# Editing an antibody Fv against a Nostoc DUF6985 protein

A phenylalanine in a short loop between two strands is the landmark of this site, which also holds many acidic residues and a few basic ones. The target is a DUF6985 domain-containing protein from an unclassified Nostoc, or possibly one domain of it. All structures and binding effects here are inferred by computation, not observed.

Target sequence: MKPDTLEKVLATLRTDNFGAIEASIYFAKFDKNVRLAVDKELDAYDKRCIQTFFAWGETLFTKLQQASFQYYQAHLDSIGEPIEIASAEIWNHCQPMNIHFLSSQQDSLSTFIDVELECDWEIEHGMQWLVKNTDELVFVAPYNGHADPDCKLDLSWWNFA

Starting Fv: VH: QVQLQQPGAELVKPGASVKMSCKASGYTFYPNFITWVKQRPGQGLEWIGDIITDKGKTNYNEKFKSKATLTVDTSSSTAYMQLRSLTSEDSAVYYCARSPPGPFSSRGIMYYWGQGTSVTVSS VL: DIVLTQSPVSLAVSLGQRATISCRASESVVRDGDTFLYWYQQKPGQAPKLLIYRASKLKSGIPARFSGSGSRTDFTLTIHPVEADDVATYYCQQYVDGITTFGGGTKLEIK

Predicted complex (target, then binder):
Amino acid sequence: MKPDTLEKVLATLRTDNFGAIEASIYFAKFDKNVRLAVDKELDAYDKRCIQTFFAWGETLFTKLQQASFQYYQAHLDSIGEPIEIASAEIWNHCQPMNIHFLSSQQDSLSTFIDVELECDWEIEHGMQWLVKNTDELVFVAPYNGHADPDCKLDLSWWNFA
Amino acid sequence: QVQLQQPGAELVKPGASVKMSCKASGYTFYPNFITWVKQRPGQGLEWIGDIITDKGKTNYNEKFKSKATLTVDTSSSTAYMQLRSLTSEDSAVYYCARSPPGPFSSRGIMYYWGQGTSVTVSS
Amino acid sequence: DIVLTQSPVSLAVSLGQRATISCRASESVVRDGDTFLYWYQQKPGQAPKLLIYRASKLKSGIPARFSGSGSRTDFTLTIHPVEADDVATYYCQQYVDGITTFGGGTKLEIK
């Protein structure tokens, strides 16, 4: 099944072995179902995030391509290795593995969607995207366990957003 | 980078309990996923259970539910496994292993391994 | 629980030749488009070491002569060319639905 609507995502709700609620959501850019982490029952905010996620389009993905490629470049530079892939090829070298919806204390009207990706150039930390609404990058960097939708931009100096 | 330190050997009597440690170093403050694995001499690998270090949530192989207790001390980045009611069948090497802190799907990957604790149960 | 069956139990391969190790799962190990099948090498007296993740992806630092392939239930680890350093026992492992199981292991020796 391809959970590409709110109703289909809700139909995938299940409990994992640790008692957390999760679902599956279709990520059209990657033609892939992705785990959606939910700490409790899906609420109105979560449903807004699901609708926002399905509204993501090429404006956003152009920004994500550029930011993700900058992370790739910076990582290779930090280990002294030459660039071997082009910017447009970055999509062949990463894939989304998990999605969270994050609440902001400062901005209750916007949606904040966290995407955790596996990437070929850095398997230990991968890549993390934090996206506000449909087109604003908050964070693009190695996953370090922190995502803060509220303007504490000191979370990571590795932020290519 | 990440190292998992385990005591090398434990000699114990039948019917006793043993508690062994798995101390992580070179890690960040992320939650991580610790898996425990048993290997008897000349035998294959057997999954005991998993623990998530930030909240101490556990998931056990049913075979080991009455034998093993997994705990964590987050302040010291140390996971523990206690084995109870020891018999000769419990003589084995016990490994801890850790997934990377990255994407959720990296859970279950035993990317980093401790050197193992050799438990010998003798009368 | 998903049972992983490895074959052969042991094999002897001449230096420079190809070793092929099979792992068959009793059920699909694909969830949400991801394959949860892993390969480990264990040398005598040592802890296991990850070789292959996601059925076919080579862990950084592992020589390219190791490769993994397969789909859903049928998986293969290939070592070509075999070197003396490859004497070890090889295990497949799956992690779906919160449950880890291992294959029984395949011992590789040099002929």
């Amino acid at each position: 099944m391809k959970p590409d609507t709110l109703e289909k995502v809700l139909a995938t709700l299940r409990t994992d072995n640790f008692g957390a609620i999760e679902a599956s959501i279709y990520f059209a850019k990657f033609d892939k179902n992705v785990r959606l982490a939910v700490d409790k029952e899906l609420d109105a905010y979560d449903k807004r995030c699901i609708q926002t996620f399905f509204a993501w389009g090429e404006t956003l993905f152009t920004k994500l391509q550029q930011a993700s490629f900058q992370y790739y470049q910076a990582h290779l530079d930090s280990i002294g290795e030459p660039i071997e892939i082009a910017s447009a090829e970055i999509w062949n070298h990463c894939q989304p593995m998990n999605i969270h919806f994050l609440s902001s204390q400062q901005d209750s009207l916007s949606t904040f969607i966290d995407v955790e990706l596996e990437c070929d150039w850095e398997i230990e930390h991968g890549m993390q995207w934090l996206v506000k609404n449909t087109d604003e990058l908050v964070f693009v960097a190695p996953y370090n366990g922190h995502a803060d939708p509220d303007c504490k931009l000191d979370l990571s100096w590795w932020n290519f957003a | 980078q990440v190292q998992l330190q385990q005591p090398g050997a434990e000699l114990v009597k039948p019917g006793a309990s043993v508690k062994m440690s798995c101390k992580a170093s070179g890690y960040t403050f992320y939650p991580n996923f610790i898996t425990w694995v048993k290997q008897r001499p000349g035998q294959g690998l057997e999954w005991i259970g998993d623990i998530i270090t930030d909240k101490g949530k556990t998931n056990y192989n049913e075979k080991f539910k009455s034998k093993a207790t997994l705990t964590v001390d987050t302040s010291s980045s140390t996971a523990y496994m206690q084995l109870r009611s020891l018999t000769s069948e419990d003589s084995a090497v016990y490994y801890c292993a850790r997934s990377p802190p990255g994407p959720f799907s990296s859970r279950g990957i035993m990317y980093y391994w401790g050197q193992g604790t050799s438990v010998t149960v003798s009368s | 629980d998903i049972v992983l069956t490895q074959s052969p139990v042991s094999l002897a391969v001449s230096l420079g030749q190809r070793a092929t190790i099979s792992c068959r799962a009793s059920e699909s190990v694909v969830r949400d488009g991801d394959t949860f099948l892993y390969w480990y090498q264990q040398k005598p007296g040592q802890a296991p070491k990850l070789l292959i993740y996601r059925a076919s992806k080579l862990k950084s630092g592992i020589p390219a002569r190791f490769s993994g392939s397969g789909s859903r239930t049928d998986f293969t680890l290939t070592i070509h060319p075999v070197e003396a350093d490859d004497v070890a026992t090889y295990y497949c492992q799956q992690y779906v639905d919160g449950i880890t199981t291992f294959g029984g292991g395949t011992k590789l020796e040099i002929k």

HC and LC mark the binder's heavy and light chains, each numbered sequentially. Every mutant is built on the current lead and compared with it. At first that is the starting Fv, which the model cannot place reliably on the target.

## 1. HC N59D

This edit turns an amide in CDR-H2 into an acid. HC N59 has no dependable contacts to lose. Under HC N59D, predicted binding is worse, so the edit is dropped. The pose remains uncertain and offers no explanation.

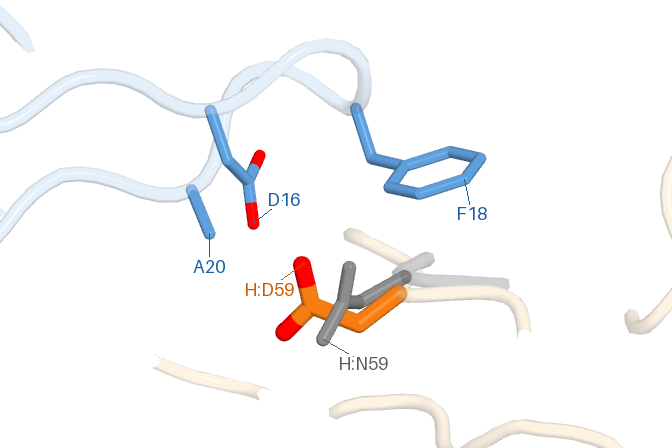
HC N59D near target D16, F18 and A20, with the old binder laid onto the new pose (old side chain gray, new orange, target blue). Dashes in these pictures mark polar contacts in a single prediction; the text follows the consensus of the predictions, so the two can differ.

## 2. LC G98R

A long, positive side chain replaces a CDR-L3 glycine with no known partners. What LC G98R produces is weaker modelled binding. With no trustworthy pose, the cause is unknown, and glycine stays.

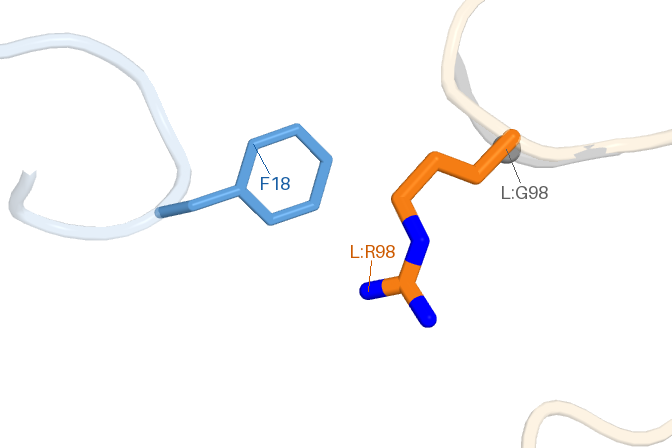
LC G98R near target F18, with the old binder laid onto the new pose.

## 3. LC D34L and LC R54W

Charged residues in CDR-L1 and CDR-L2, neither with established contacts, become hydrophobic. For this pair, the model expects binding to fall. The Fv still has no settled placement, so neither edit can be singled out, and both are discarded.

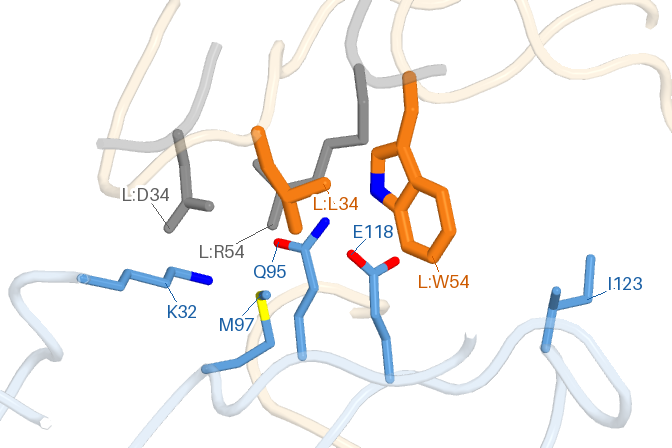
LC D34L and LC R54W with target K32, Q95, M97, E118 and I123.

## 4. HC F104Y and LC D32F

A CDR-H3 ring gains a hydroxyl, and a CDR-L1 acid becomes aromatic. Neither old residue has a defined partner. The calculations indicate that the pair strongly favors complex formation, making this the current lead.

A credible pose now appears. HC Y104 rests against target R35 and N98, and its backbone hydrogen-bonds to target E116. LC F32 lies across target E22, A23, S24, V34 and R35. A ring plausibly suits that strand surface better than an aspartate beside target E22, although the two edits are not tested separately.

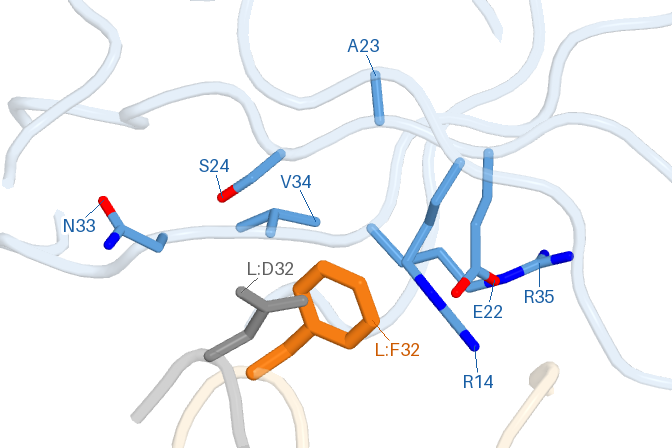
LC D32F with target R14, E22, A23, S24, N33, V34 and R35.

## 5. LC G33D

This CDR-L1 glycine, which makes no consistent target contact, becomes an acid. The predicted binding outlook for LC G33D is positive, and the edit is kept.

LC D33 sits against target K32 and N33 and hydrogen-bonds to the latter's backbone. The gain probably comes from a short polar side chain reaching a backbone group that glycine leaves unused.

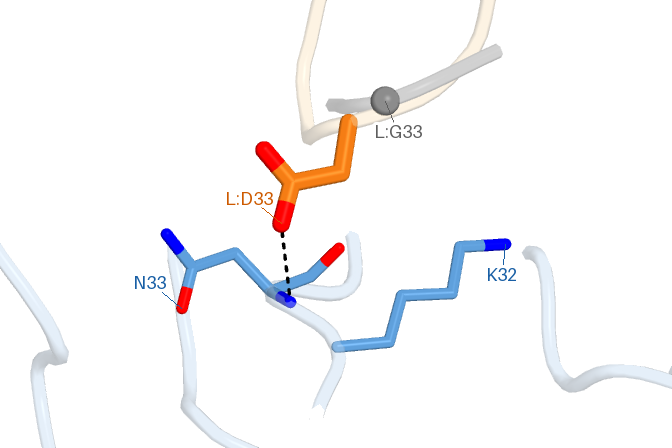
LC G33D with target K32 and N33.

## 6. HC Y104H and HC Y112W

Two CDR-H3 tyrosines change rings. HC Y104 touches target R35, N98 and E116, while HC Y112 leans on target E124 and hydrogen-bonds to it. In this model, the pair appears to leave the binder no better or worse at binding, so the tyrosines stay.

HC H104 keeps target R35 and the backbone bond to target E116 but loses target N98. HC W112 packs without the hydrogen bond, and a salt bridge from LC K57 to target E118 disappears. Perhaps ring packing matters more than these details.

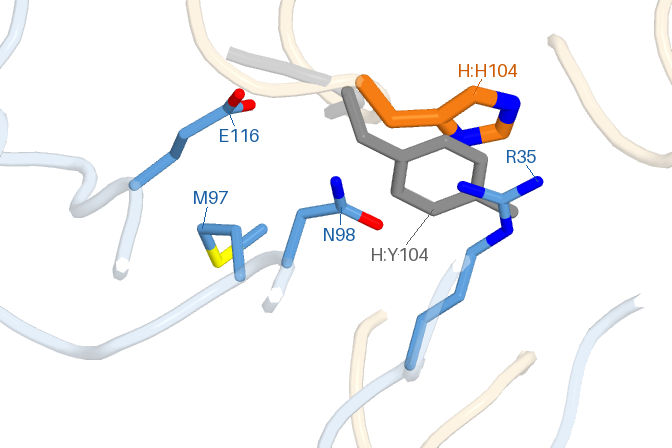
HC Y104H with target R35, M97, N98 and E116.

## 7. LC R54V and LC K59L

Two positive CDR-L2 residues turn hydrophobic. LC R54 forms a salt bridge with target E118, and LC K59 only grazes target I123. Under these edits, computed binding is worse, and neither is kept.

LC V54 has no lasting contact. LC L59 settles against target I123, and HC P103 gains packing with target L117 and G126, but apparently not enough to compensate. The lost salt bridge is the likeliest cause, though it is not isolated.

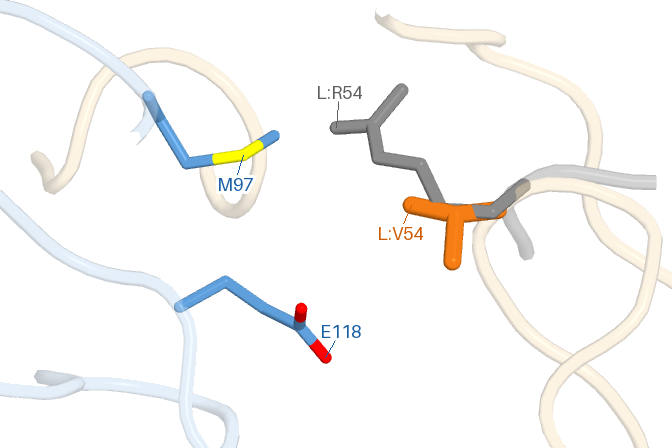
LC R54V with target M97 and E118.

## 8. LC Y53L

Leucine replaces a framework tyrosine that rests on target I123. What this produces is essentially unaltered predicted binding, and the current lead stands. LC L53 no longer contacts the target steadily, suggesting that the ring's packing contributes little.

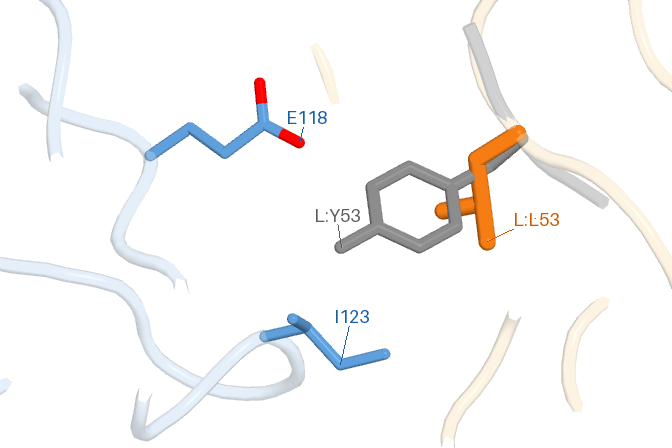
LC Y53L with target E118 and I123.

## 9. HC F33L and LC D34E

HC F33, in CDR-H1, has no regular partner. LC D34 pairs its charge with target K32 and touches target M97. For the two edits together, the model expects binding to hold, so neither is adopted.

HC L33 just brushes target F18. LC E34 preserves the salt bridge and packing but brings its charge near target E118. A longer acid seems to do much the same job.

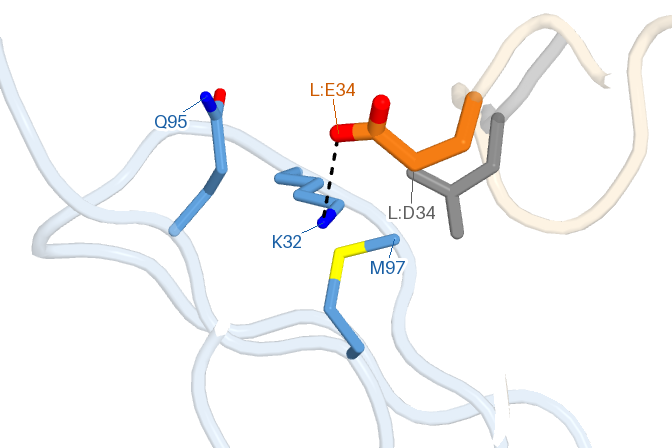
LC D34E with target K32, Q95 and M97.

## 10. HC Y30P and HC P101E

CDR-H1 gains a proline and CDR-H3 loses one. HC Y30 has no stable contact, and HC P101 only skims target H125 and Y143. The calculations indicate that the pair favors complex formation, and both edits carry forward.

HC P30 lightly touches target Y143. HC E101 packs against target H125 and makes a backbone-to-backbone hydrogen bond with target E124. Proline lacks a backbone NH, so replacing it may enable that bond, but the credit belongs to the pair.

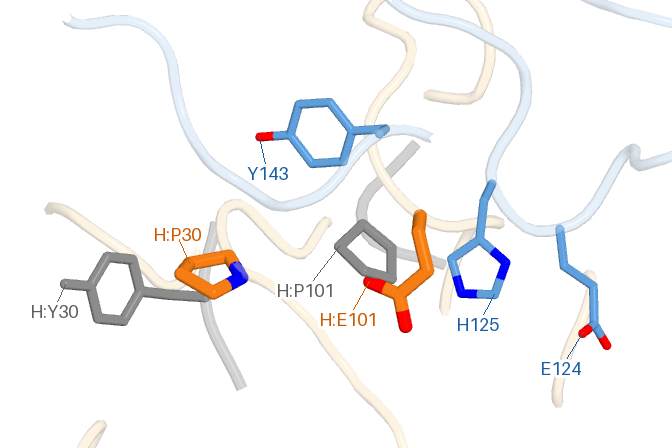
HC Y30P and HC P101E with target E124, H125 and Y143.

## 11. HC P103D and LC D34T

HC P103, in CDR-H3, has glancing contacts with target E116, L117 and H125. LC D34 still holds target K32 and M97. The modelled binding outlook is positive, and this mutant becomes the current lead.

The HC D103 backbone hydrogen-bonds to target E116. LC T34 trades the salt bridge for a hydrogen bond to target K32 and keeps target M97. Replacing proline may again free the backbone, though either edit could be responsible. The gain comes despite like charges meeting: HC D103 near target E116, and HC E101 near target E124.

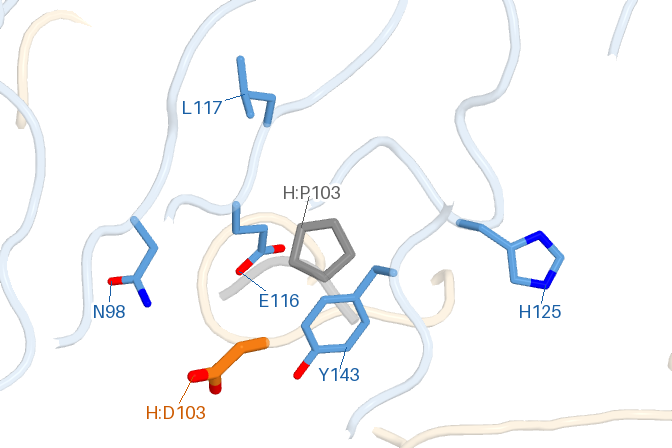
HC P103D with target N98, E116, L117, H125 and Y143.

## 12. HC Y112V and LC F32R

Two rings are replaced. HC Y112 packs and hydrogen-bonds with target E124, and LC F32 covers target E22, S24, V34 and R35. In this model, the pair appears to leave the binder far worse at binding, and it is rejected.

The pose becomes unreliable. Arginine would put positive charge beside target R35, and valine has neither tyrosine's reach nor its hydroxyl. Either change, or both, could explain the collapse.

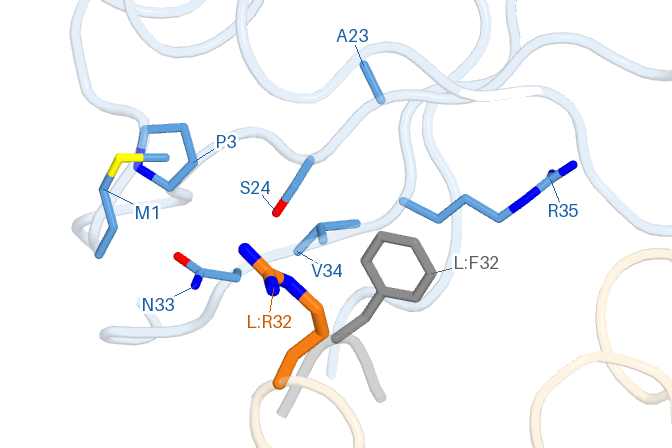
LC F32R with target M1, P3, A23, S24, N33, V34 and R35, the mutant laid onto the earlier design's pose.

## 13. HC D103N

This edit neutralizes the aspartate that lies near target E116 and bonds to it through the backbone. Under HC D103N, predicted binding is about the same, so aspartate stays.

HC N103 loses both the bond and the repulsion, making only faint contact with target M97, E116, L117, E118 and Y143. HC E101 gains a backbone bond to target E124. These changes may cancel, and the negative charge looks dispensable.

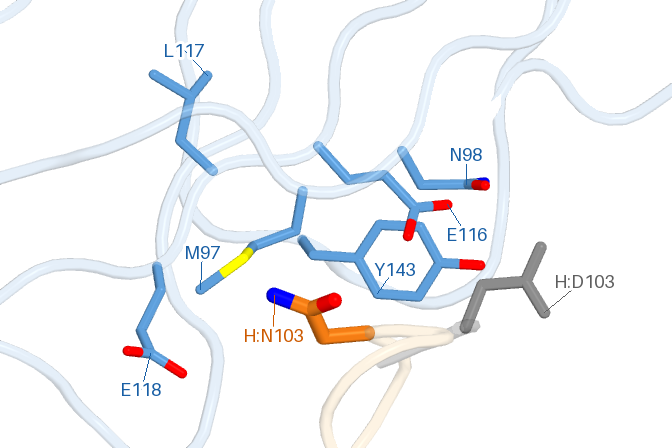
HC D103N with target M97, N98, E116, L117, E118 and Y143.

## 14. LC G98D

The CDR-L3 glycine, now just reaching target N17, becomes an acid. What LC G98D produces is tighter computed binding, and the edit joins the current lead.

LC D98 hydrogen-bonds to the target N17 backbone and packs against target N17 and F18. HC N59 also meets target N17, and HC D103 meets target Y143. Some packing is lost: LC F32 with target E22, LC D33 with target K32, and LC Y53 with target E118. The new grip on the loop seems to outweigh this and the nearby charge of target D16. Arginine fared worse here, though in a design without a settled pose.

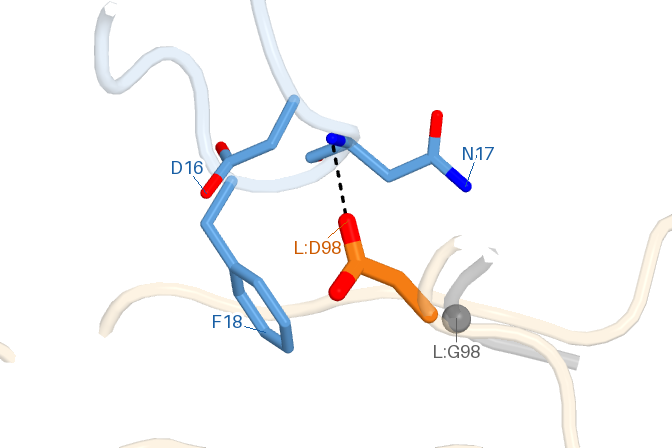
LC G98D with target D16, N17 and F18.

## 15. HC Y104W and HC S105A

HC Y104 lies on target R35 and N98, with a backbone bond to target E116. HC S105 touches target M97 and E116, bonding to the latter through both backbone and side chain. For this pair, the model expects binding to hold, and the current lead is unchanged.

HC W104 keeps its packing and HC A105 keeps target M97, but HC positions 103 to 105 all lose their bonds to target E116. HC Y112 loses packing with target E124, while HC D103 gains it with target E116 and LC D33 with target N33. The contacts do not really explain the tie.

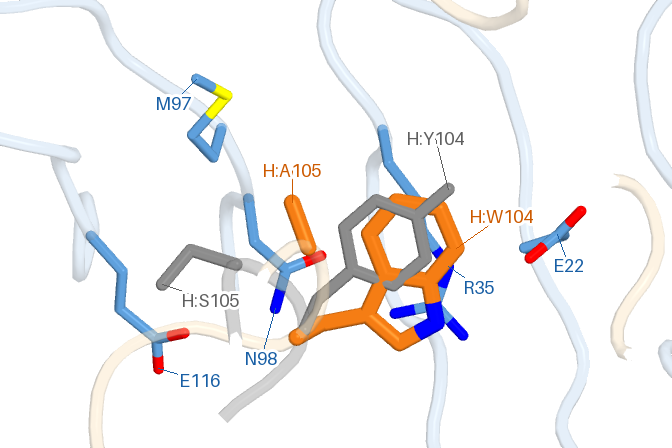
HC Y104W and HC S105A with target E22, R35, M97, N98 and E116.

## What this target wants

Mutant 14 is the best overall, with a confidently modelled interface and far better predicted binding than the start. It carries HC Y30P, P101E, P103D and F104Y, plus LC D32F, G33D, D34T and G98D.

Final Fv: VH: QVQLQQPGAELVKPGASVKMSCKASGYTFPPNFITWVKQRPGQGLEWIGDIITDKGKTNYNEKFKSKATLTVDTSSSTAYMQLRSLTSEDSAVYYCARSPEGDYSSRGIMYYWGQGTSVTVSS VL: DIVLTQSPVSLAVSLGQRATISCRASESVVRFDTTFLYWYQQKPGQAPKLLIYRASKLKSGIPARFSGSGSRTDFTLTIHPVEADDVATYYCQQYVDDITTFGGGTKLEIK

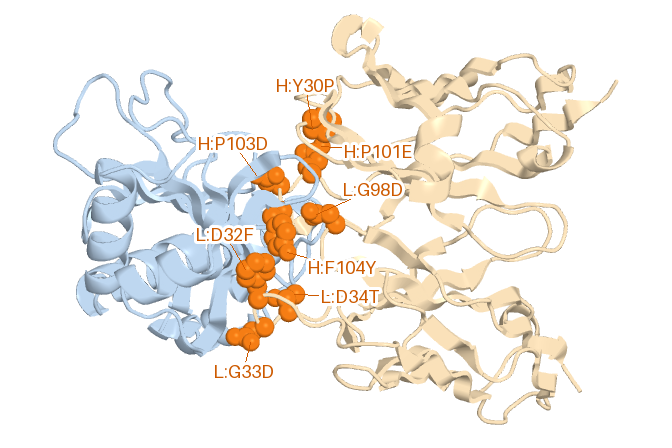
The whole final complex, target pale blue and binder pale orange, with side chains that differ from the start as orange spheres.

The predictions favor rings at LC 32 and HC 104, both against target R35, and at HC 112, against target E124. The exact ring at the two HC positions appears flexible. They also favor non-proline residues at HC 101 and 103, whose backbones can bond to target E124 and E116.

The clearest single-edit gains are aspartates at LC 33 and 98, which reach the backbones of target N33 and N17. Threonine or an acid at LC 34 suits target K32. Target F18 is cradled by HC F33, D50, I52 and N59 together with LC D98.

Positive side chains meet the target's acids: LC R54 with target E118, LC K57 with target D120, HC R98 with target E124, and HC R107 with target D16. Only the first of these positions is tested, and only in paired edits.

The predictions argue against stripping the rings from LC 32 and HC 112 together, or making LC 54 hydrophobic. They tolerate an acid near another acid where the residue also makes a hydrogen bond.